# Fitting an antibody to a KfrA DNA-binding domain

How does an antibody grip a small helical protein whose surface mixes charged, polar and greasy side chains? Covering a greasy patch is generally favorable, but any charge buried along with it loses water and needs a new partner. That is the problem posed by our target, a KfrA N-terminal DNA-binding domain-containing protein from Sphingomonas.

Here is the target: MMTEQITTVERAFELARSGACSSVNDLRQRLRREGYDAVHLHLHGASINKQLVDLMHAAKGSSGAE

And here is our starting antibody Fv: VH: QVQLVQSGAEVVKPGASVKVSCKASGYTITSYSTHWVRQAPGQGLEWIGSILAKIGLINYAQKFQGRATLTVDTSISTAYMELSRLRSDDTAVYYCTRFDYYQGRPFDVWGKGTTVTVSS VL: DIVMTQTPLSLSVTPGQPASISCKSSQSYVNEKGNTLLSWYLQKPGQSPQSLIYKVSNRYSGVPDRFSGSGSGTDFTLKISRVEAEDVGVYYCGQASNYIMTFGSGTKVEIK

Co-folded model of the target and the binder:
Amino acid sequence: MMTEQITTVERAFELARSGACSSVNDLRQRLRREGYDAVHLHLHGASINKQLVDLMHAAKGSSGAE
Amino acid sequence: QVQLVQSGAEVVKPGASVKVSCKASGYTITSYSTHWVRQAPGQGLEWIGSILAKIGLINYAQKFQGRATLTVDTSISTAYMELSRLRSDDTAVYYCTRFDYYQGRPFDVWGKGTTVTVSS
Amino acid sequence: DIVMTQTPLSLSVTPGQPASISCKSSQSYVNEKGNTLLSWYLQKPGQSPQSLIYKVSNRYSGVPDRFSGSGSGTDFTLKISRVEAEDVGVYYCGQASNYIMTFGSGTKVEIK
């Protein structure tokens, strides 16, 4: 069985849930450092950005202080 | 054998909601995004939205934003599409299908469709 | 906001003759592997849609080789080299971008 590469969107959701990123721009910079290309293209759209923001907010809420 | 088995036909009143199910067998539902497509009588295919349960990513066509709700219960390998505040022009056949986006093979398997009739 | 424009809207073909359907997108998109996710579907009368072509030119298993897809960027074509009676139905193109599918309006193919 071949292991599939994790997509930019999949990695973005992992990072947002981890609590390691404080903004979508921070998350995009992190993705670029991890070697993902064309991050803005793959994360384009108000729906994706809102979901990422909501995940980052939830991660801060469950870990306590903002 | 890969299959998508959909729930039976529904007749509902305007203003109500309907929830259509789509049970996946023969594959891991979290490995594919599940897509919902409808077709009103005599009309073309209309994409409603998609859900990738693996990560919780959900997309809706703008027309359905705020009315459609997509969910997946991974414990029973079943996707759901709920459409609220129904109108007569929501009368259509509703299909579920799957997509391995990364491999670039969309909609290789389709459900048989669920007819939803909104009686005015 | 991708818009798919499909032409012609209907097509009457003599059996055994070629047919060609055009699909134009308002903007190009490639996935992370560099693939254009342009696909073609056929809905025969009274049936669910069935998939014909993915990634511009690749046939799904069981699709006869008289169906071929081509194109790049924003311009795509489905060709049927010799139309048969079983090919009657409505053909749709679709372009996927980031887990979103956008369909063309359809082309009805009839036998004359």

Antibody residues are marked heavy or light and numbered sequentially along each chain. Every structure is modeled, and every verdict on binding is predicted from that model, not measured. A script chooses the changes, and each trial is compared with the baseline, the best design so far. At the outset, the antibody cannot be placed on the target with confidence.

## Trial 1: heavy K54Y

We begin with heavy K54Y, which is predicted to be harmful. An aromatic ring replaces a positive charge in CDR-H2, but neither version docks reliably, so contacts cannot tell us why.

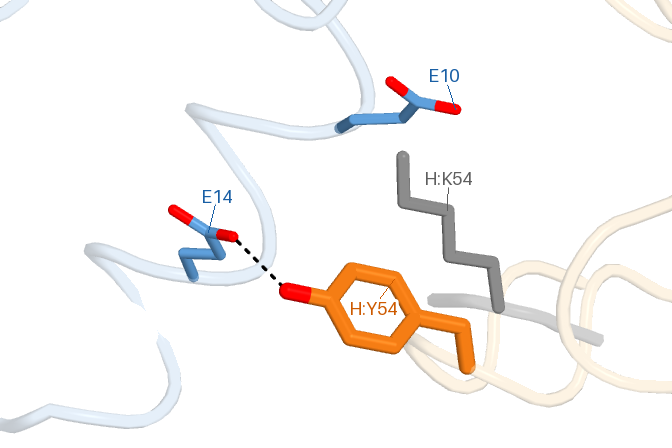
Heavy K54Y is shown with target Glu10 and Glu14, with the old side chain gray, the new one orange and target residues blue. Only one of the repeated predictions is pictured each time, with dashes for its possible hydrogen bonds; the description keeps to bonds found in a majority of the models.

## Trial 2: heavy Q103I

Heavy Q103I comes out about level in the prediction. Trading an amide for a branched hydrocarbon in CDR-H3 leaves the placement uncertain, and we keep the starting design.

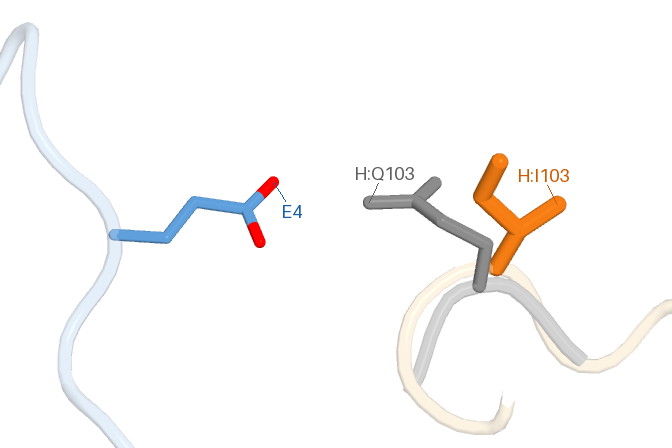
Heavy Q103I is shown with target Glu4.

## Trial 3: light Y99K

Light Y99K underperforms in silico. CDR-L3 gives up a broad ring for a flexible, charged chain, though we have no dependable structure to explain the cost.

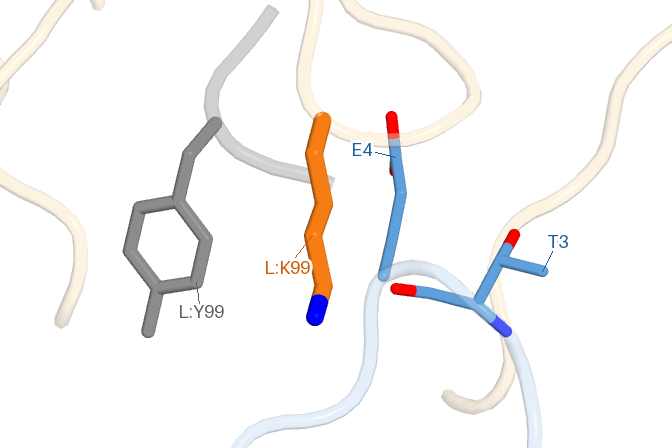
Light Y99K appears with target Thr3 and Glu4, the old binder laid onto the new pose.

## Trial 4: heavy K54D/light N98L

The pair heavy K54D/light N98L comes out behind in the prediction. One change reverses a charge and the other makes CDR-L3 greasier. We cannot separate their effects, and the complex stays ill defined.

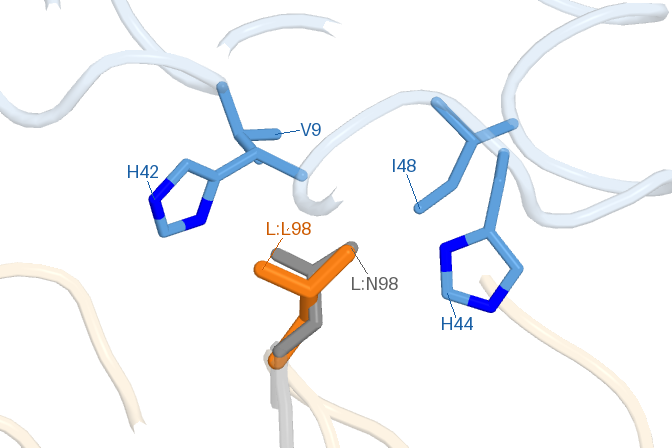
Light N98L is shown with target Val9, His42, His44 and Ile48.

## Trial 5: heavy Q103K/light E32H

Heavy Q103K/light E32H is predicted to be harmful. Adding lysine to CDR-H3 and removing an acid from CDR-L1 both shift the charge in the positive direction, and that yields no convincing binding mode.

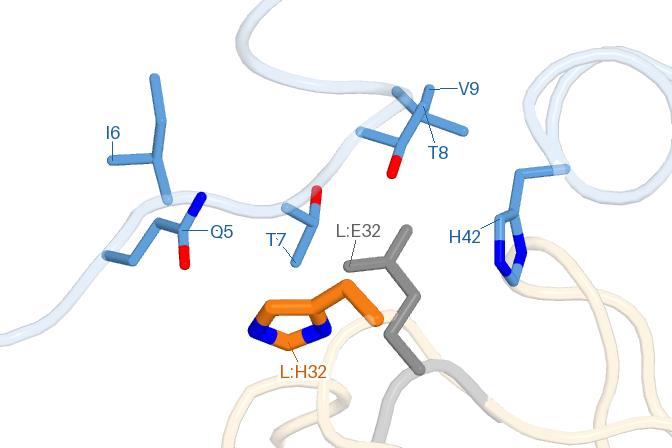
Light E32H is shown with target Gln5 through Val9 and His42.

## Trial 6: heavy I58V/Y102W

Heavy I58V/Y102W is predicted to be harmless, with no clear gain. This variant does settle into a readable position: heavy Val58 makes a backbone hydrogen bond with target Gln51, and heavy Trp102 rests against target Gln5 and Thr7. Plausible contacts alone do not make an improvement, and the baseline stays.

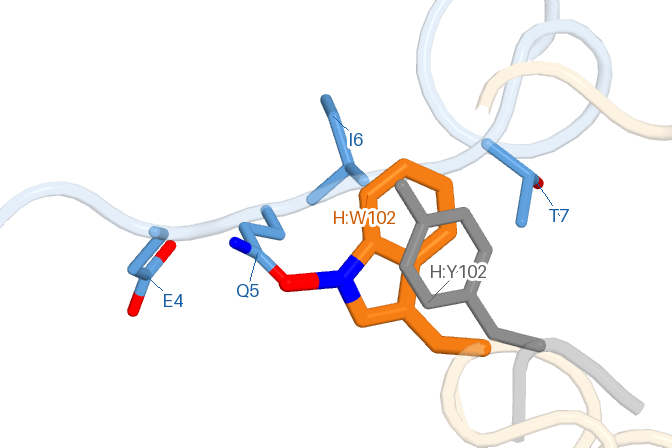
Heavy Y102W is shown with target Glu4, Gln5, Ile6 and Thr7.

## Trial 7: heavy K54I

With heavy K54I, the design underperforms in silico. Like tyrosine, isoleucine removes the positive charge. We might infer that the charge is useful here, although there are no trustworthy contacts to confirm it.

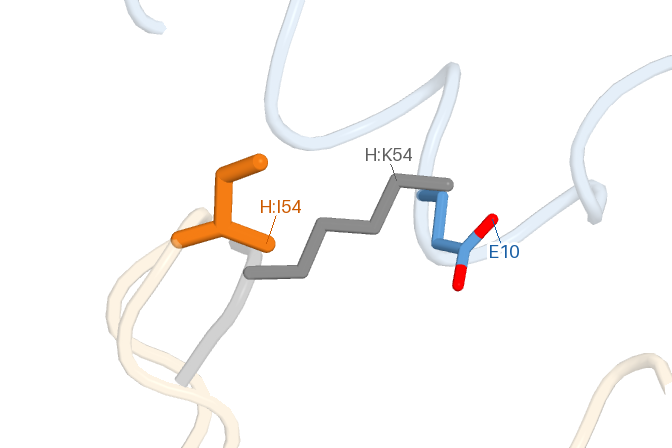
Heavy K54I is shown with target Glu10.

## Trial 8: heavy K54R/light E32L

Heavy K54R/light E32L falls behind in the prediction. Arginine preserves the heavy-chain charge, while leucine replaces a light-chain acid with hydrocarbon. The docking is too uncertain to blame either, and our baseline is still the starting design.

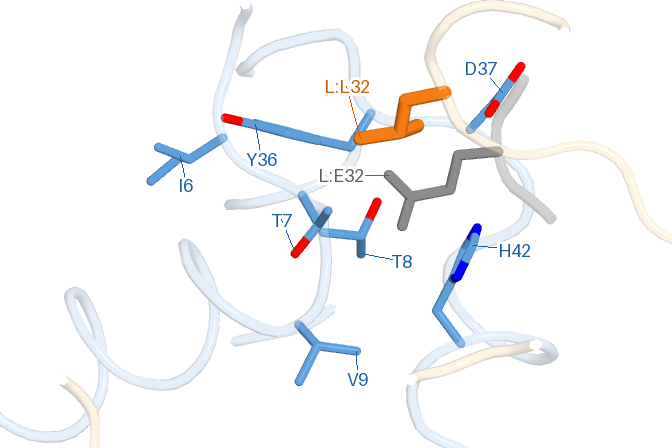
Light E32L is shown with target residues including Thr7, Thr8 and His42.

## Trial 9: heavy K54R/I55V

Heavy K54R/I55V comes out ahead in the prediction and becomes the baseline. Now we can read the interface. Heavy Arg54 forms salt bridges with target Glu10 and Glu14, plus a backbone hydrogen bond with target Arg17. Next door, heavy Val55 lies against target Phe13.

Those glutamates are about one helical turn apart, and arginine's broad guanidinium group may span them better than lysine's amine can. But arginine was also present in trial 8. Either valine contributes here, or losing light Glu32 was costly there, or both, so the credit belongs to the pair.

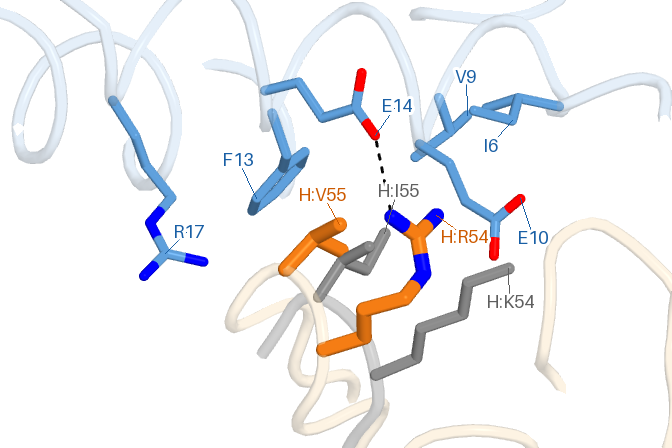
Heavy K54R/I55V is shown with target residues including Glu10, Phe13, Glu14 and Arg17.

## Trial 10: heavy R54S/Y102E

Heavy R54S/Y102E is predicted to be very harmful. In the baseline, heavy Tyr102 in CDR-H3 touches target Gln5, Ile6 and Glu10, and hydrogen-bonds to that glutamate. The variant loses its defined placement. Serine cannot replace arginine's salt bridges, and the new acid probably faces repulsion from target Glu10.

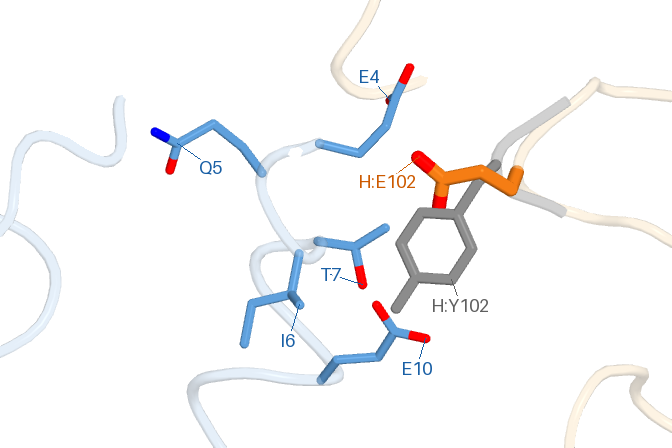
Heavy Y102E is shown with target Glu4 through Thr7 and Glu10.

## Trial 11: heavy V55Q/light Y99K

Heavy V55Q/light Y99K underperforms badly in silico, and no reliable complex emerges. Glutamine puts a polar group where heavy Val55 met target Phe13. Lysine removes light Tyr99, which hydrogen-bonded to target Thr7 and Glu10 and leaned on the latter. Either loss could matter, and the light-chain change was already unfavorable alone in trial 3.

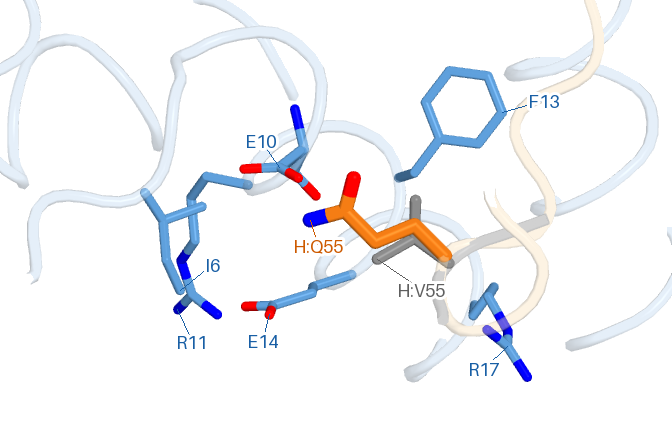
Heavy V55Q, laid onto the earlier design's pose, appears with target residues including Glu10, Phe13 and Arg17.

## Trial 12: heavy L52Y/R54L

The prediction puts heavy L52Y/R54L far behind. Heavy Leu52 sits against target Glu10 in the baseline, and a larger tyrosine may crowd that spot. Meanwhile, leucine at heavy 54 offers the target's glutamates no countercharge. Both explanations are inferences, since the variant's orientation is uncertain.

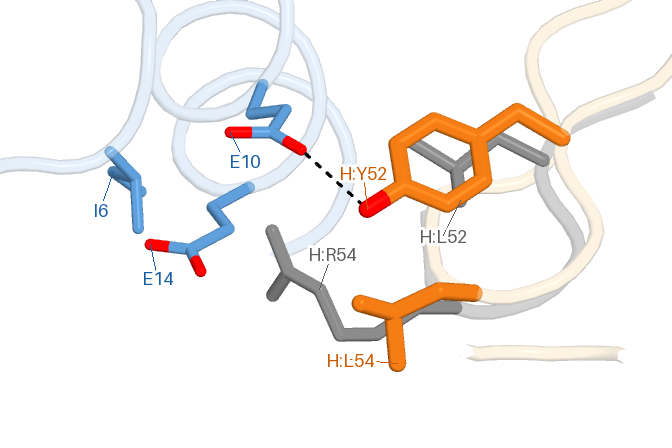
Heavy L52Y/R54L is shown with target Ile6, Glu10 and Glu14.

## Trial 13: heavy R54F/light E32H

Heavy R54F/light E32H is predicted to be strongly harmful, leaving no dependable arrangement. Phenylalanine cannot form the salt bridges. The other change removes light Glu32, which nestles against target Thr7, Thr8 and His42 and hydrogen-bonds to both the backbone and side chain of target Thr8. Histidine may be a poor substitute for that carboxylate, so two polar anchors are probably disturbed at once.

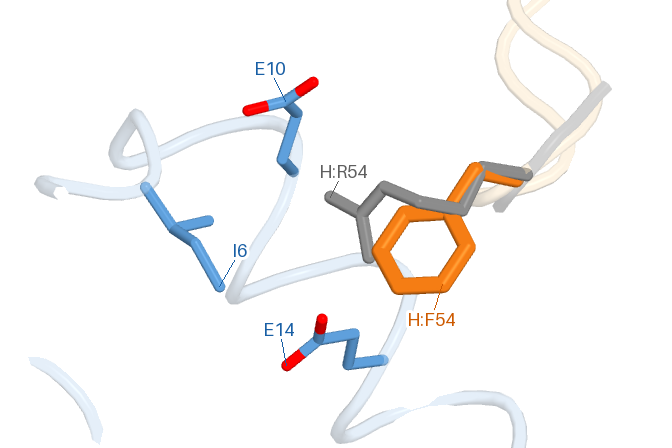
Heavy R54F, laid onto the earlier design's pose, appears with target Ile6, Glu10 and Glu14.

## Trial 14: heavy R54K/L57Q

Heavy R54K/L57Q underperforms in silico, and its placement is doubtful. Lysine keeps the charge that paired with the target's glutamates, which may be why the drop is smaller than with the other replacements of heavy Arg54. Glutamine, however, replaces heavy Leu57, whose hydrocarbon covered target Val9 and Phe13. Either change could account for the decline, and we stay with the trial 9 design.

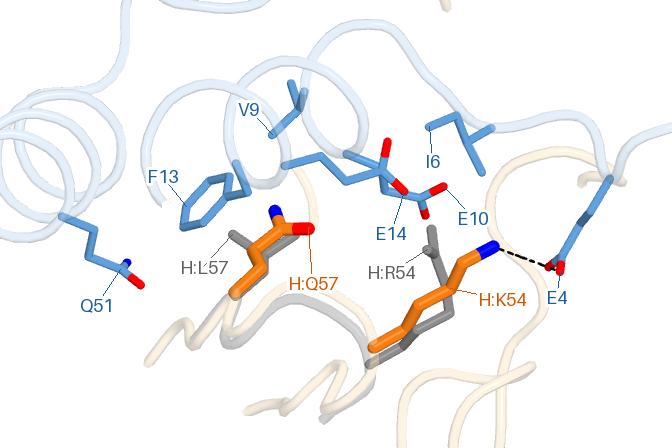
Heavy R54K/L57Q is shown with target residues including Val9, Glu10, Phe13 and Glu14.

## Trial 15: heavy I58F/Y102R

Heavy I58F/Y102R is predicted to be helpful, and both changes join the baseline. Heavy Phe58 keeps isoleucine's backbone hydrogen bond with target Gln51 and adds packing against it. Heavy Arg102 trades tyrosine's contacts for a salt bridge with target Glu10 and packing against target Glu4.

The neighbors adjust too. Light Tyr99 lets go of target Glu10, while heavy Val55 and Tyr101 now touch it, the tyrosine adding a hydrogen bond. Better charge pairing and extra packing are both plausible causes, and this trial cannot separate them.

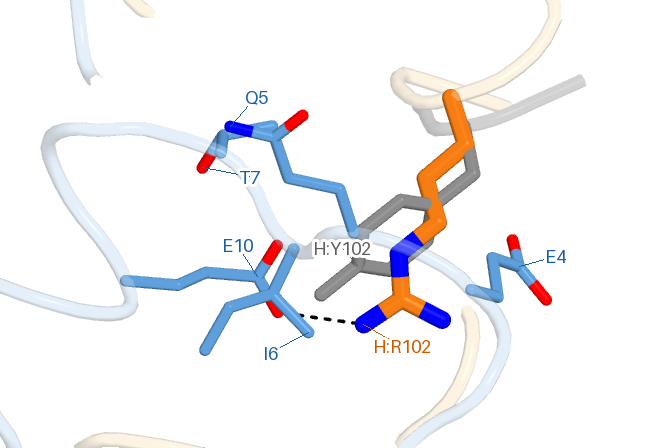
Heavy Y102R is shown with target Glu4 through Thr7 and Glu10.

## Trial 16: heavy L57Y

Heavy L57Y outperforms the baseline by a wide margin in silico, and we carry it forward. Leucine reached target Val9 and Phe13. Tyrosine keeps those contacts and extends to target Ile48 and Gln51, while heavy Leu52 loses touch with target Glu10.

Here a single change earns the credit. The likely reason is that the larger ring covers more of a mostly nonpolar patch formed by two helical stretches.

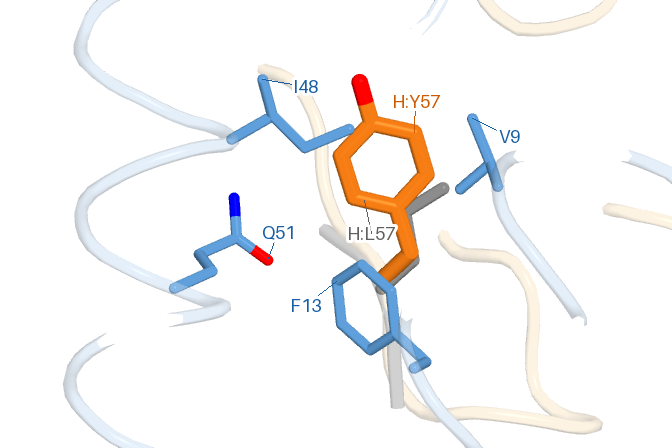
Heavy L57Y is shown with target Val9, Phe13, Ile48 and Gln51.

## Trial 17: heavy S33T

Heavy S33T comes out roughly even in the prediction and is not kept. Neither residue at this CDR-H1 position makes a lasting contact with the target. Heavy Leu52 meets target Glu10 again without evident benefit, suggesting that this contact matters little.

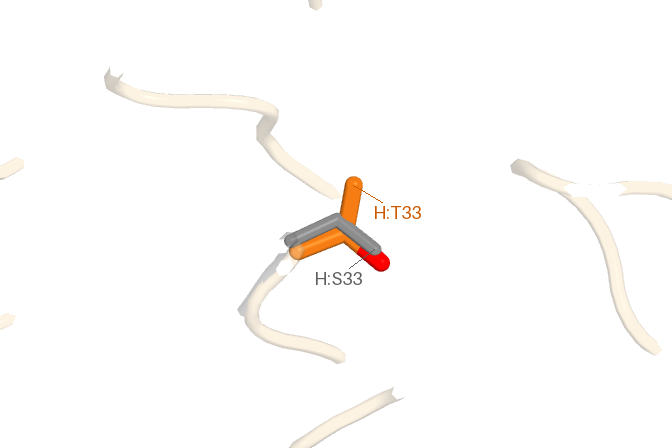
Heavy S33T is shown with no target residue near enough to draw.

## What this target wants from a binder

Our best design comes from trial 16 and carries heavy K54R/I55V/L57Y/I58F/Y102R, with the light chain unchanged. It comes out far ahead of the start in the prediction, although confidence in its modeled interface is only moderate.

Here is its sequence: VH: QVQLVQSGAEVVKPGASVKVSCKASGYTITSYSTHWVRQAPGQGLEWIGSILARVGYFNYAQKFQGRATLTVDTSISTAYMELSRLRSDDTAVYYCTRFDYRQGRPFDVWGKGTTVTVSS VL: DIVMTQTPLSLSVTPGQPASISCKSSQSYVNEKGNTLLSWYLQKPGQSPQSLIYKVSNRYSGVPDRFSGSGSGTDFTLKISRVEAEDVGVYYCGQASNYIMTFGSGTKVEIK

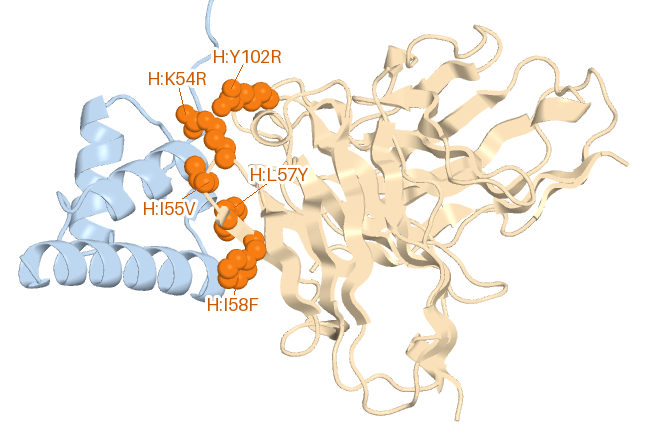
The whole final complex shows the target in pale blue and the binder in pale orange, with side chains that differ from the start as orange spheres.

First, the predictions favor positive charge facing the target's acids. Heavy Arg54 pairs with target Glu10 and Glu14, heavy Arg102 with target Glu10, and light Lys33 with target Glu4.

Second, they favor broad cover over target Val9, Phe13, Ile48 and Gln51. An aromatic side chain at heavy 57 has the clearest support, with small, nonpolar heavy Val55 and aromatic heavy Phe58 alongside. Those two also make backbone hydrogen bonds with target Arg17 and Gln51, respectively.

Third, they favor keeping hydrogen-bonding partners in place: light Glu32 for target Thr8 and His42, light Tyr99 for target Thr7, and heavy Tyr101 for target Glu10.

They discourage removing the positive charge at heavy 54, putting an acid at heavy 102, placing glutamine at heavy 55 or 57, and giving up light Glu32 or Tyr99. Much of that evidence comes from paired changes, so the overall chemical pattern is firmer than the verdict on most individual residues.